# Designing a minibinder for a SUKH-4 family immunity protein

The target is a SUKH-4 family immunity protein from Actinomadura.

Target sequence: MPRPNRPDNGRTTYSAATYPGDGRSMSNPPARLTAEAVDEVFPRGVVRPPAGAIPPGIKHRPTREFINGVGLPGEIRGRAAVIHEPADGGWQPLPDLWEEIREHDWTWTMPEHPEDWFYIGNIFGLGLLVIDGESGQVRFIPESEAGLFLLHKSVESLAYYMYAIERDGQKYSEAYAASIDKDPNDPRDKEGVFMEGGRALSAELYAFDPTPFVNDADEPWEDNGEGPWAWMIREISEGAWAE

Starting binder sequence: MEEIFRAIVDRAVELAGSNRPFFAELREYLRENPEFRESFKAFLKENRRDYIRAHRGDERVAAYRLVFRQVR

Predicted complex (target, then binder):
Amino acid sequence: MPRPNRPDNGRTTYSAATYPGDGRSMSNPPARLTAEAVDEVFPRGVVRPPAGAIPPGIKHRPTREFINGVGLPGEIRGRAAVIHEPADGGWQPLPDLWEEIREHDWTWTMPEHPEDWFYIGNIFGLGLLVIDGESGQVRFIPESEAGLFLLHKSVESLAYYMYAIERDGQKYSEAYAASIDKDPNDPRDKEGVFMEGGRALSAELYAFDPTPFVNDADEPWEDNGEGPWAWMIREISEGAWAE
Amino acid sequence: MEEIFRAIVDRAVELAGSNRPFFAELREYLRENPEFRESFKAFLKENRRDYIRAHRGDERVAAYRLVFRQVR
Repeated sequence: MPRPNRPDNGRTTYSAATYPGDGRSMSNPPARLTAEAVDEVFPRGVVRPPAGAIPPGIKHRPTREFINGVGLPGEIRGRAAVIHEPADGGWQPLPDLWEEIREHDWTWTMPEHPEDWFYIGNIFGLGLLVIDGESGQVRFIPESEAGLFLLHKSVESLAYYMYAIERDGQKYSEAYAASIDKDPNDPRDKEGVFMEGGRALSAELYAFDPTPFVNDADEPWEDNGEGPWAWMIREISEGAWAE
Repeated sequence: MEEIFRAIVDRAVELAGSNRPFFAELREYLRENPEFRESFKAFLKENRRDYIRAHRGDERVAAYRLVFRQVR
């Protein structure tokens, strides 16, 4: 199994980046993500390796401290996105990843010092997640393999996105939407609940780190500039991840 | 259209980590057949919610996303 999916980049007529938060969203996002917050949402599923298990090519000290301290959610929404454990060979240097799949017409150019870049997980059907060990930025290889695009400014931003999406699962759940639909004092129907769930997440996530929603005009995210989180939030808004 | 969709998704699942050549062929077919492409895209958009909900936690969600990516 465990890493079968290929990167992909969805398309929309507009992205979640057109929904800038008001900075004071309906949730009170933490100023920074804590290990306690992550453990509460992911009680058995945090990737938090000891310092010695983090590849030495990840030289960026704040990144190493975050991974070893706060940790990374191991998965969200039943494998919609997954972070691997490094101990099982799950964090591969970028050149090793390329050697495994180069027969698949991978045509973009490796960064300088690709041995310090690590494939750590994926967003199923949309693409691969890579840490730049020098800067601590998280890059994304979409399924089209068109490039190695900046997705998150830090591993904390990645963790926060995964945390917030999983934390809010009840707010875009089928049971909650049905209860609101039946409430004579609430004007929303089920679709309205799902749309508000997506809007609230988009606003909170954008306020925390707008990077995943911002298209670089000089190096756009594939056609139309939609990134993987914008794609997933659209699915949430449509009720696709309602349990 | 549903039979075609199921065949494509089932094939993507069967091929798993080796499905890039299959998707390259699918992209070429879609490029050469724009009326089918638009109809297929409309079908995929209309059915996305129900398919993801029916298959949460299953590799079919990943396959579905990959198929939809080809029609964008």

Every structure and binding outcome here comes from prediction, and none has been measured.

## Design 1: Arg65Gln

Would Arg65Gln, in the binder's fourth helix, compromise its hold on the target?

Yes, the predicted hold weakens. Glutamine can still form hydrogen bonds but lacks arginine's reach and positive charge. Neither version can be placed reliably on the target, so contacts cannot explain the loss. The starting binder remains the parent, the best design so far and the basis for the next change.

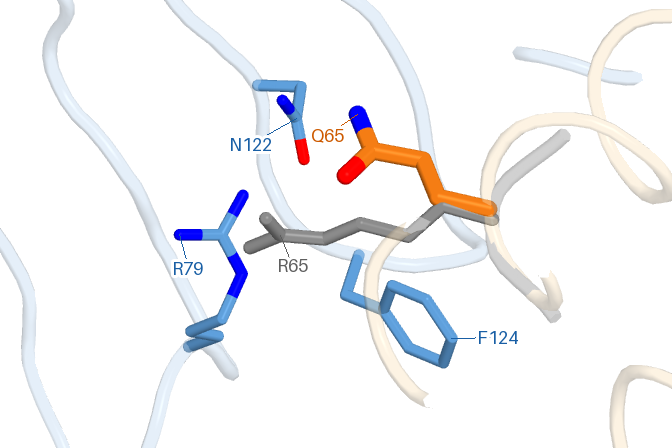
Arg65Gln near target Arg79, Asn122 and Phe124, with the old binder laid onto the new pose, the old side chain gray, the new one orange and target residues blue. Only one of the repeated predictions is pictured each time, with dashes for its possible hydrogen bonds; the text goes by what most predictions agree on, which may be fewer bonds.

## Design 2: Phe68Val

After Phe68Val, also in helix 4, does the binder bind more or less avidly?

Less avidly, the prediction suggests. Valine is smaller than phenylalanine and less suited to a helix, but with the binding position uncertain before and after, the cause stays open. The parent keeps Phe68.

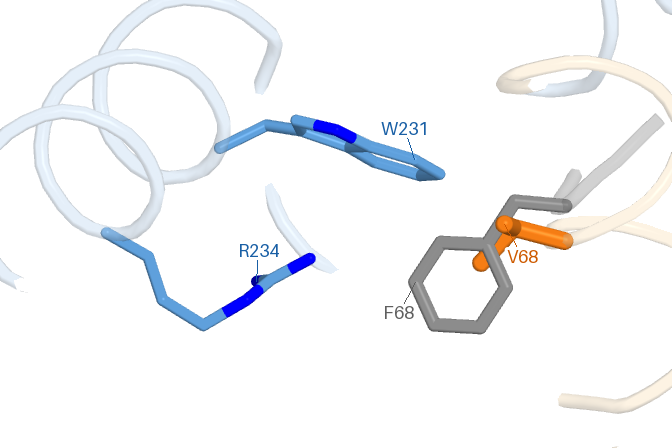
Phe68Val beside target Trp231 and Arg234.

## Design 3: Arg65Trp

Will the target be bound less tightly after Arg65Trp?

Yes, it is predicted to be. A bulky aromatic ring, like the earlier glutamine, removes a positive charge from helix 4. That shared loss may matter, though there are no dependable contacts to confirm it. The binder's Arg65 stays.

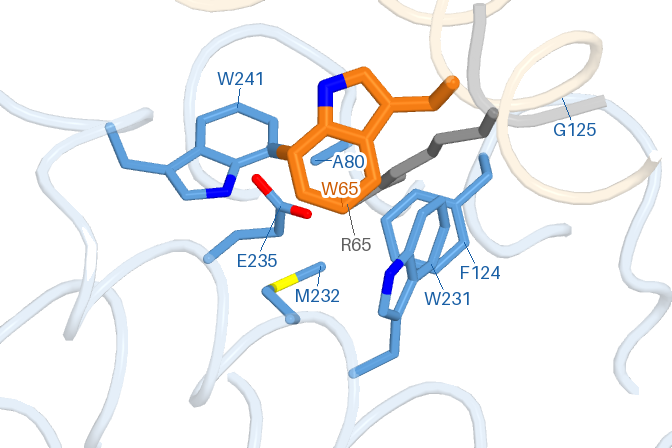
Arg65Trp among target residues including Phe124, Trp231, Glu235 and Trp241.

## Design 4: Asn19Leu

Would Asn19Leu, in helix 2, loosen the binder's grip?

Yes, a looser grip is expected. A polar amide becomes a hydrophobic side chain, and the binder still has no settled place on the target, leaving the result unexplained. The change is dropped.

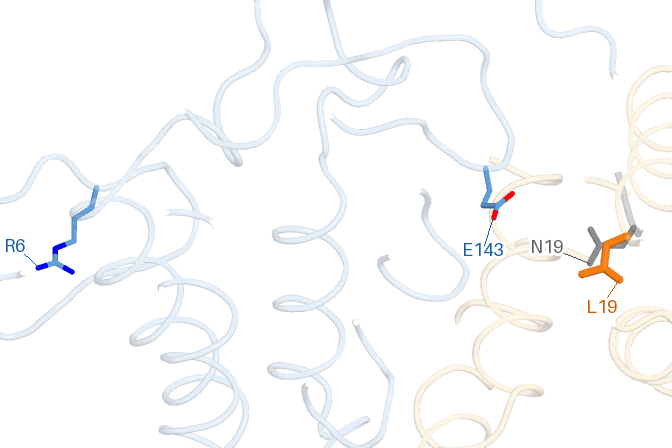
Asn19Leu near target Arg6 and Glu143.

## Design 5: Phe23Leu

With Phe23Leu in helix 2, is binding more or less avid?

More avid, according to the model. The binder now takes a defined position on the target, although its Leu23 makes no lasting contact there. The benefit may be indirect, perhaps through how the binder's helices fit together. This design becomes the parent.

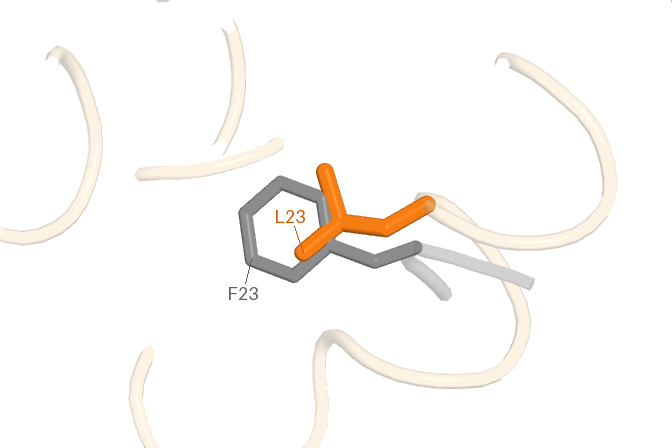
Phe23Leu, with no target residue close enough to be drawn.

## Design 6: Val13Ala+Arg56Leu

Will the target be held less tightly after Val13Ala+Arg56Leu?

Yes, predicted binding weakens, and the binder's placement becomes uncertain again. In the parent, Val13 of helix 1 has no consistent target partner. The binder's loop residue Arg56 hydrogen-bonds to the backbone of target Ala240 and Ala242 and rests against Trp241 and Glu243. Leucine's side chain cannot form such bonds, making it the likelier cause, though neither change is tested alone. Both are discarded.

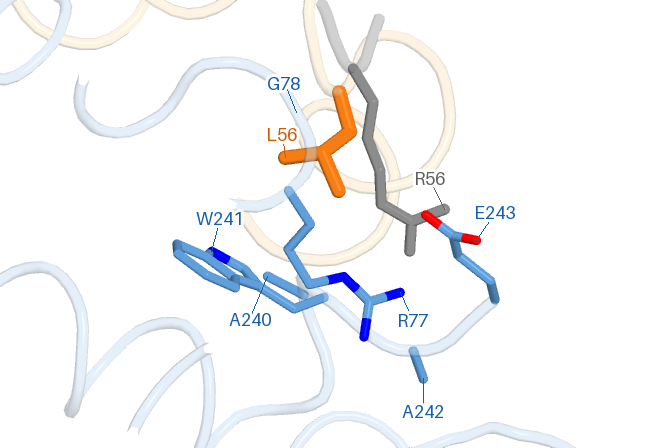
Arg56Leu beside target residues including Ala240, Trp241, Ala242 and Glu243.

## Design 7: Arg20Gly+Arg48Leu

Would Arg20Gly+Arg48Leu compromise the binder's hold?

Yes, the computed hold is far weaker, with no reliable binding position. The parent's Arg20, in helix 2, lies against and hydrogen-bonds to target His104 and forms a salt bridge with Glu145. Its Arg48, in helix 3, touches target Glu235 and pairs with Glu238, despite the nearby positive charge of target Arg234.

Neither replacement can form a salt bridge, and glycine may also loosen helix 2. The two changes cannot be judged separately, and the parent stands.

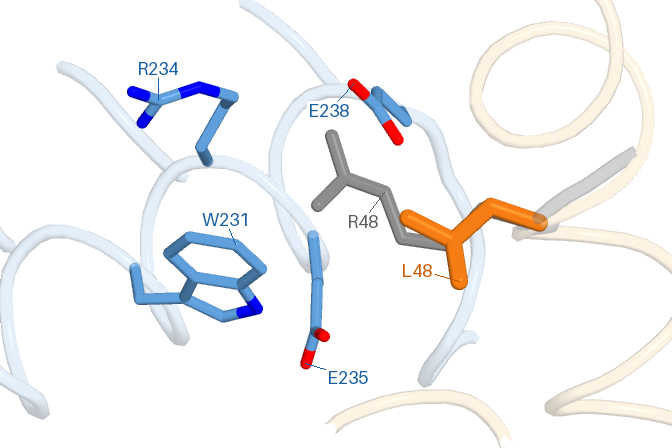
Arg48Leu laid onto the parent's pose, near target Trp231, Arg234, Glu235 and Glu238.

## Design 8: Ile52Val

After Ile52Val, in helix 3, does the binder bind more or less avidly?

Far less avidly, by prediction. The parent's Ile52 nestles against target Glu235, Ala240 and Trp241. Valine is only one carbon smaller, yet the binder no longer settles into a clear position, which suggests that this patch needs to be filled closely. Ile52 is retained.

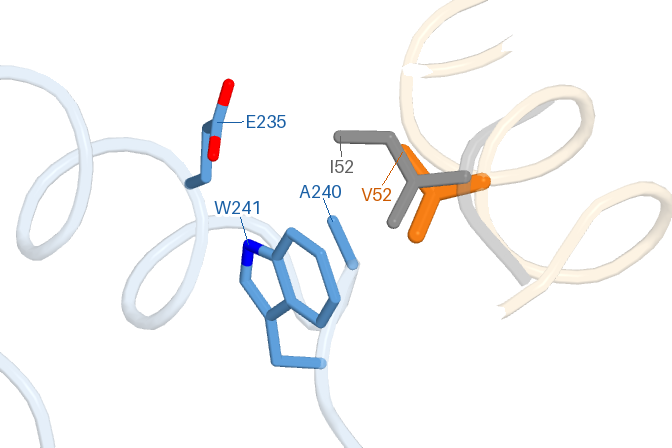
Ile52Val laid onto the parent's pose, beside target Glu235, Ala240 and Trp241.

## Design 9: Arg69Tyr

Will the target be bound less tightly after Arg69Tyr, in helix 4?

No, far more tightly, the model predicts. The parent's Arg69 touches target Leu126 and forms a salt bridge with Glu222. Tyrosine instead lies against target Glu143, Ser144 and Trp231 and hydrogen-bonds to Ser144. A broad ring with a polar tip seems to suit this spot better than a flexible, charged chain, even at the cost of a salt bridge. This design is the new parent.

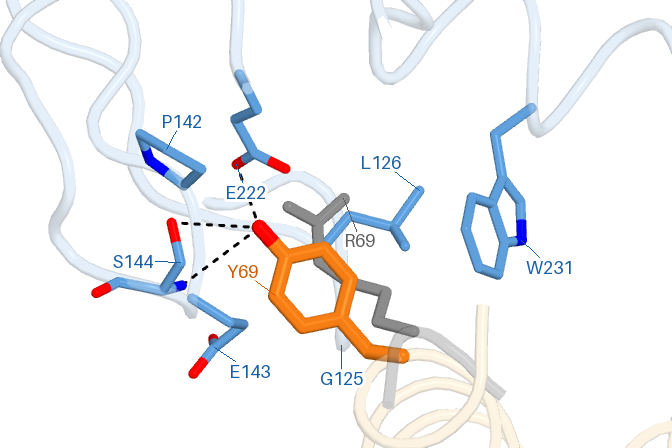
Arg69Tyr among target residues including Leu126, Glu143, Ser144, Glu222 and Trp231.

## Design 10: Gly57Ala

Would Gly57Ala, in the loop before helix 4, weaken the binder's hold?

Yes, the modelled hold weakens greatly. The binder's Gly57 makes a backbone-to-backbone hydrogen bond with target Gly78, whereas alanine only leans on that residue. Glycine can adopt backbone angles that are difficult for other residues, so the added methyl group may disturb the loop's shape or its close approach. Glycine stays.

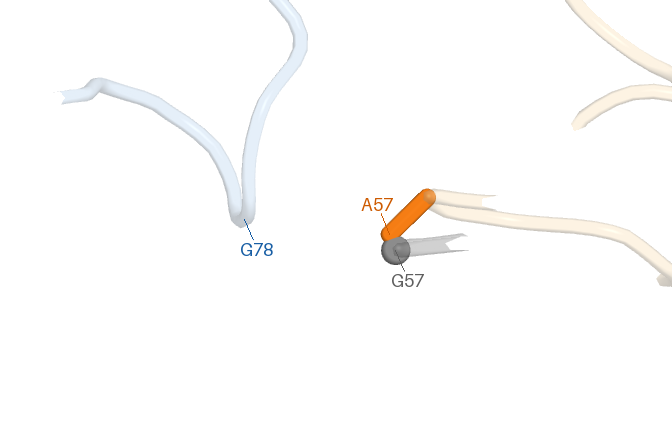
Gly57Ala next to target Gly78.

## Design 11: Arg53Tyr+Arg65Lys

After Arg53Tyr+Arg65Lys, is binding more or less avid?

Much less avid in the prediction, which no longer places the binder with any certainty. The parent's Arg53, in helix 3, pairs with target Glu174, hydrogen-bonds to the Gly239 backbone and touches Ala240. Its Arg65 bonds to the backbone of target Ala80 and Phe124, lies along Gly125 and Leu126, and forms a salt bridge with Glu235.

Tyrosine gives up the charge, while lysine keeps it but lacks arginine's flat array of hydrogen-bond donors. Either change or both could be responsible, and neither is kept.

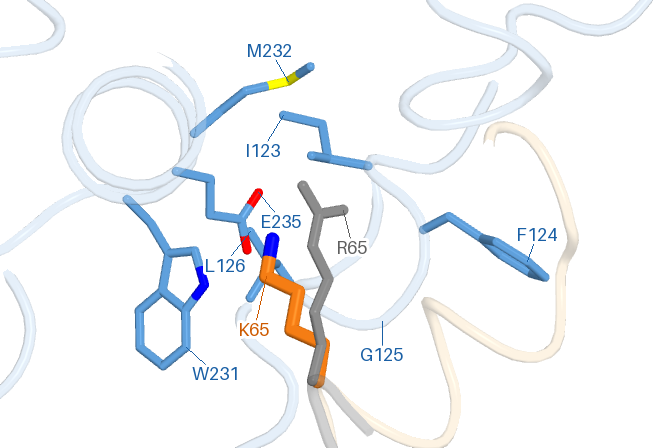
Arg65Lys laid onto the parent's pose, with target residues including Phe124, Gly125, Leu126 and Glu235.

## Design 12: Leu66Gln

Will the target be held less tightly after Leu66Gln, in helix 4?

No, tighter binding is expected. The parent's leucine sits against target Gly125 and Glu143. Glutamine preserves those contacts and adds a hydrogen bond to Glu143, so the gain plausibly comes from giving that acidic residue a polar partner. This design takes over as the parent.

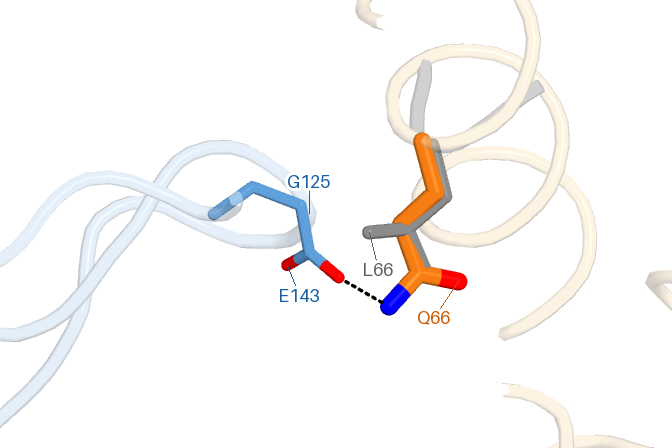
Leu66Gln beside target Gly125 and Glu143.

## Design 13: Arg65Met

Would Arg65Met compromise the binder's grip on the target?

Yes, the predicted grip is far weaker. Methionine only grazes target Phe124, Gly125 and Trp241, without arginine's hydrogen bonds to the target backbone or its salt bridge to Glu235.

The binder also shifts. Its Arg48 gains a salt bridge with target Glu235, and its Val61 meets target Phe124. However, its Ile52 leaves target Glu235, and its Arg53 and Arg56 lose their bonds to the backbone of target Gly239 and Ala240, respectively. Arg65 thus appears to anchor the wider interface, consistent with the losses in each earlier design that replaces it. The parent is unchanged.

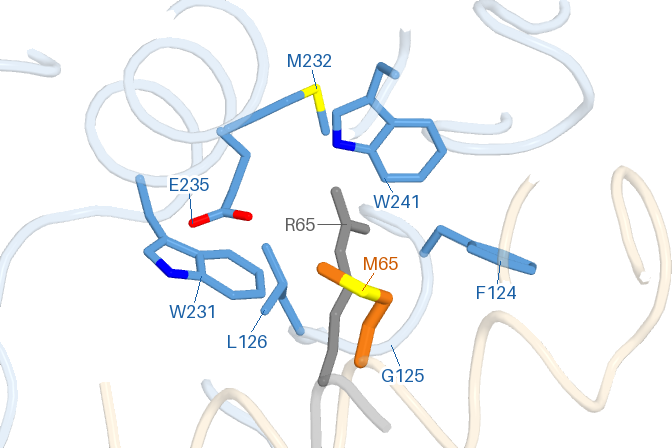
Arg65Met among target residues including Phe124, Gly125, Glu235 and Trp241.

## Design 14: Gln66Asp

After Gln66Asp, does the binder bind more or less avidly?

Far less avidly, as modelled, and its position becomes unclear. The parent's Gln66 touches target Gly125 and hydrogen-bonds to Glu143. Aspartate is shorter, lacks the amide donor and would bring a negative charge near that glutamate. Repulsion would fit the order seen here, with glutamine ahead of leucine and aspartate far behind glutamine. Gln66 stays.

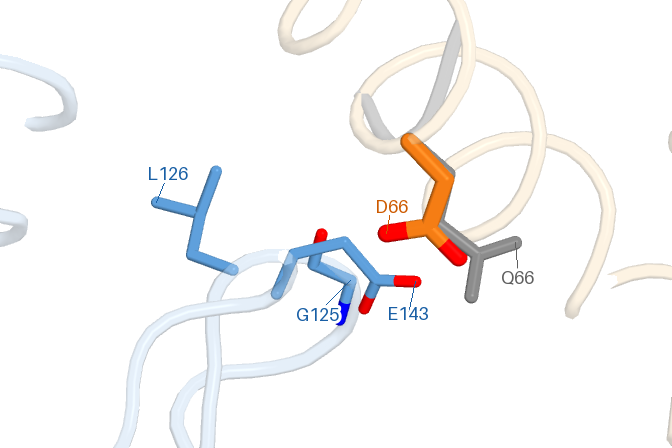
Gln66Asp laid onto the parent's pose, near target Gly125, Leu126 and Glu143.

## Design 15: Asp10Glu+Phe68Glu

Will the target be bound less tightly after Asp10Glu+Phe68Glu?

No, it is predicted to be bound more tightly. Binder position 10, in helix 1, has no persistent target contact with either residue. In helix 4, Glu68 rests against target Trp231 as phenylalanine does, but sits near the like-charged target Glu235. The binder's Arg48 also loses its contact with that glutamate.

These contacts do not explain the gain. Glutamate favors helices more than aspartate or the valine tried earlier at position 68, which might help, but neither change can be credited alone. Both are carried forward.

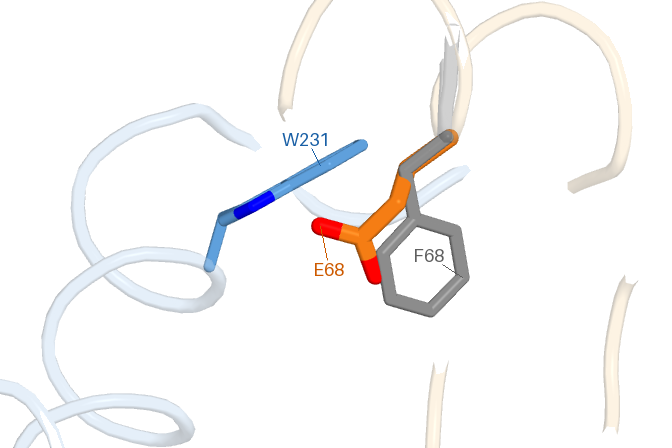
Phe68Glu beside target Trp231.

## What does this target want from a binder?

Design 15 is the best overall. It carries Asp10Glu+Phe23Leu+Leu66Gln+Phe68Glu+Arg69Tyr and is predicted to bind far better than the starting binder.

Final binder sequence: MEEIFRAIVERAVELAGSNRPFLAELREYLRENPEFRESFKAFLKENRRDYIRAHRGDERVAAYRQVEYQVR

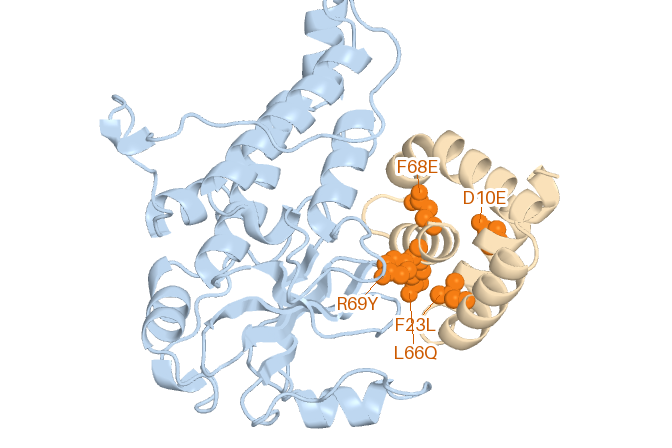
The whole final complex, with the target pale blue, the binder pale orange and the side chains that differ from the start as orange spheres.

The predictions favor arginines that meet the target's glutamates and exposed backbone. The clearest case is binder Arg65, which links target Glu235 with the Phe124 backbone. In the final design, binder Arg20 also pairs with target Glu143 and Glu145, while binder Arg48, Arg49 and Arg53 pair with target Glu238, Glu191 and Glu174, respectively. Binder Arg56 bonds to the backbone of target Ala242. None of these other arginines is changed alone, so their individual worth is less certain.

Alongside those charges, the predictions favor closely fitting neutral residues in the binder: isoleucine at 52 against target Ala240 and Trp241, glycine at 57 beside target Gly78, an amide at 66 for target Glu143, and tyrosine at 69 against target Ser144 and Trp231. Leucine at 23 helps without a steady target contact, and the glutamates at 10 and 68 are supported only as a pair.

They weigh against replacing the binder's Arg65, trimming Ile52, enlarging Gly57, or placing aspartate at 66 or valine at 68. Although the site is acidic, position 69 suggests that a well-seated ring with a hydrogen bond can be worth more than another salt bridge.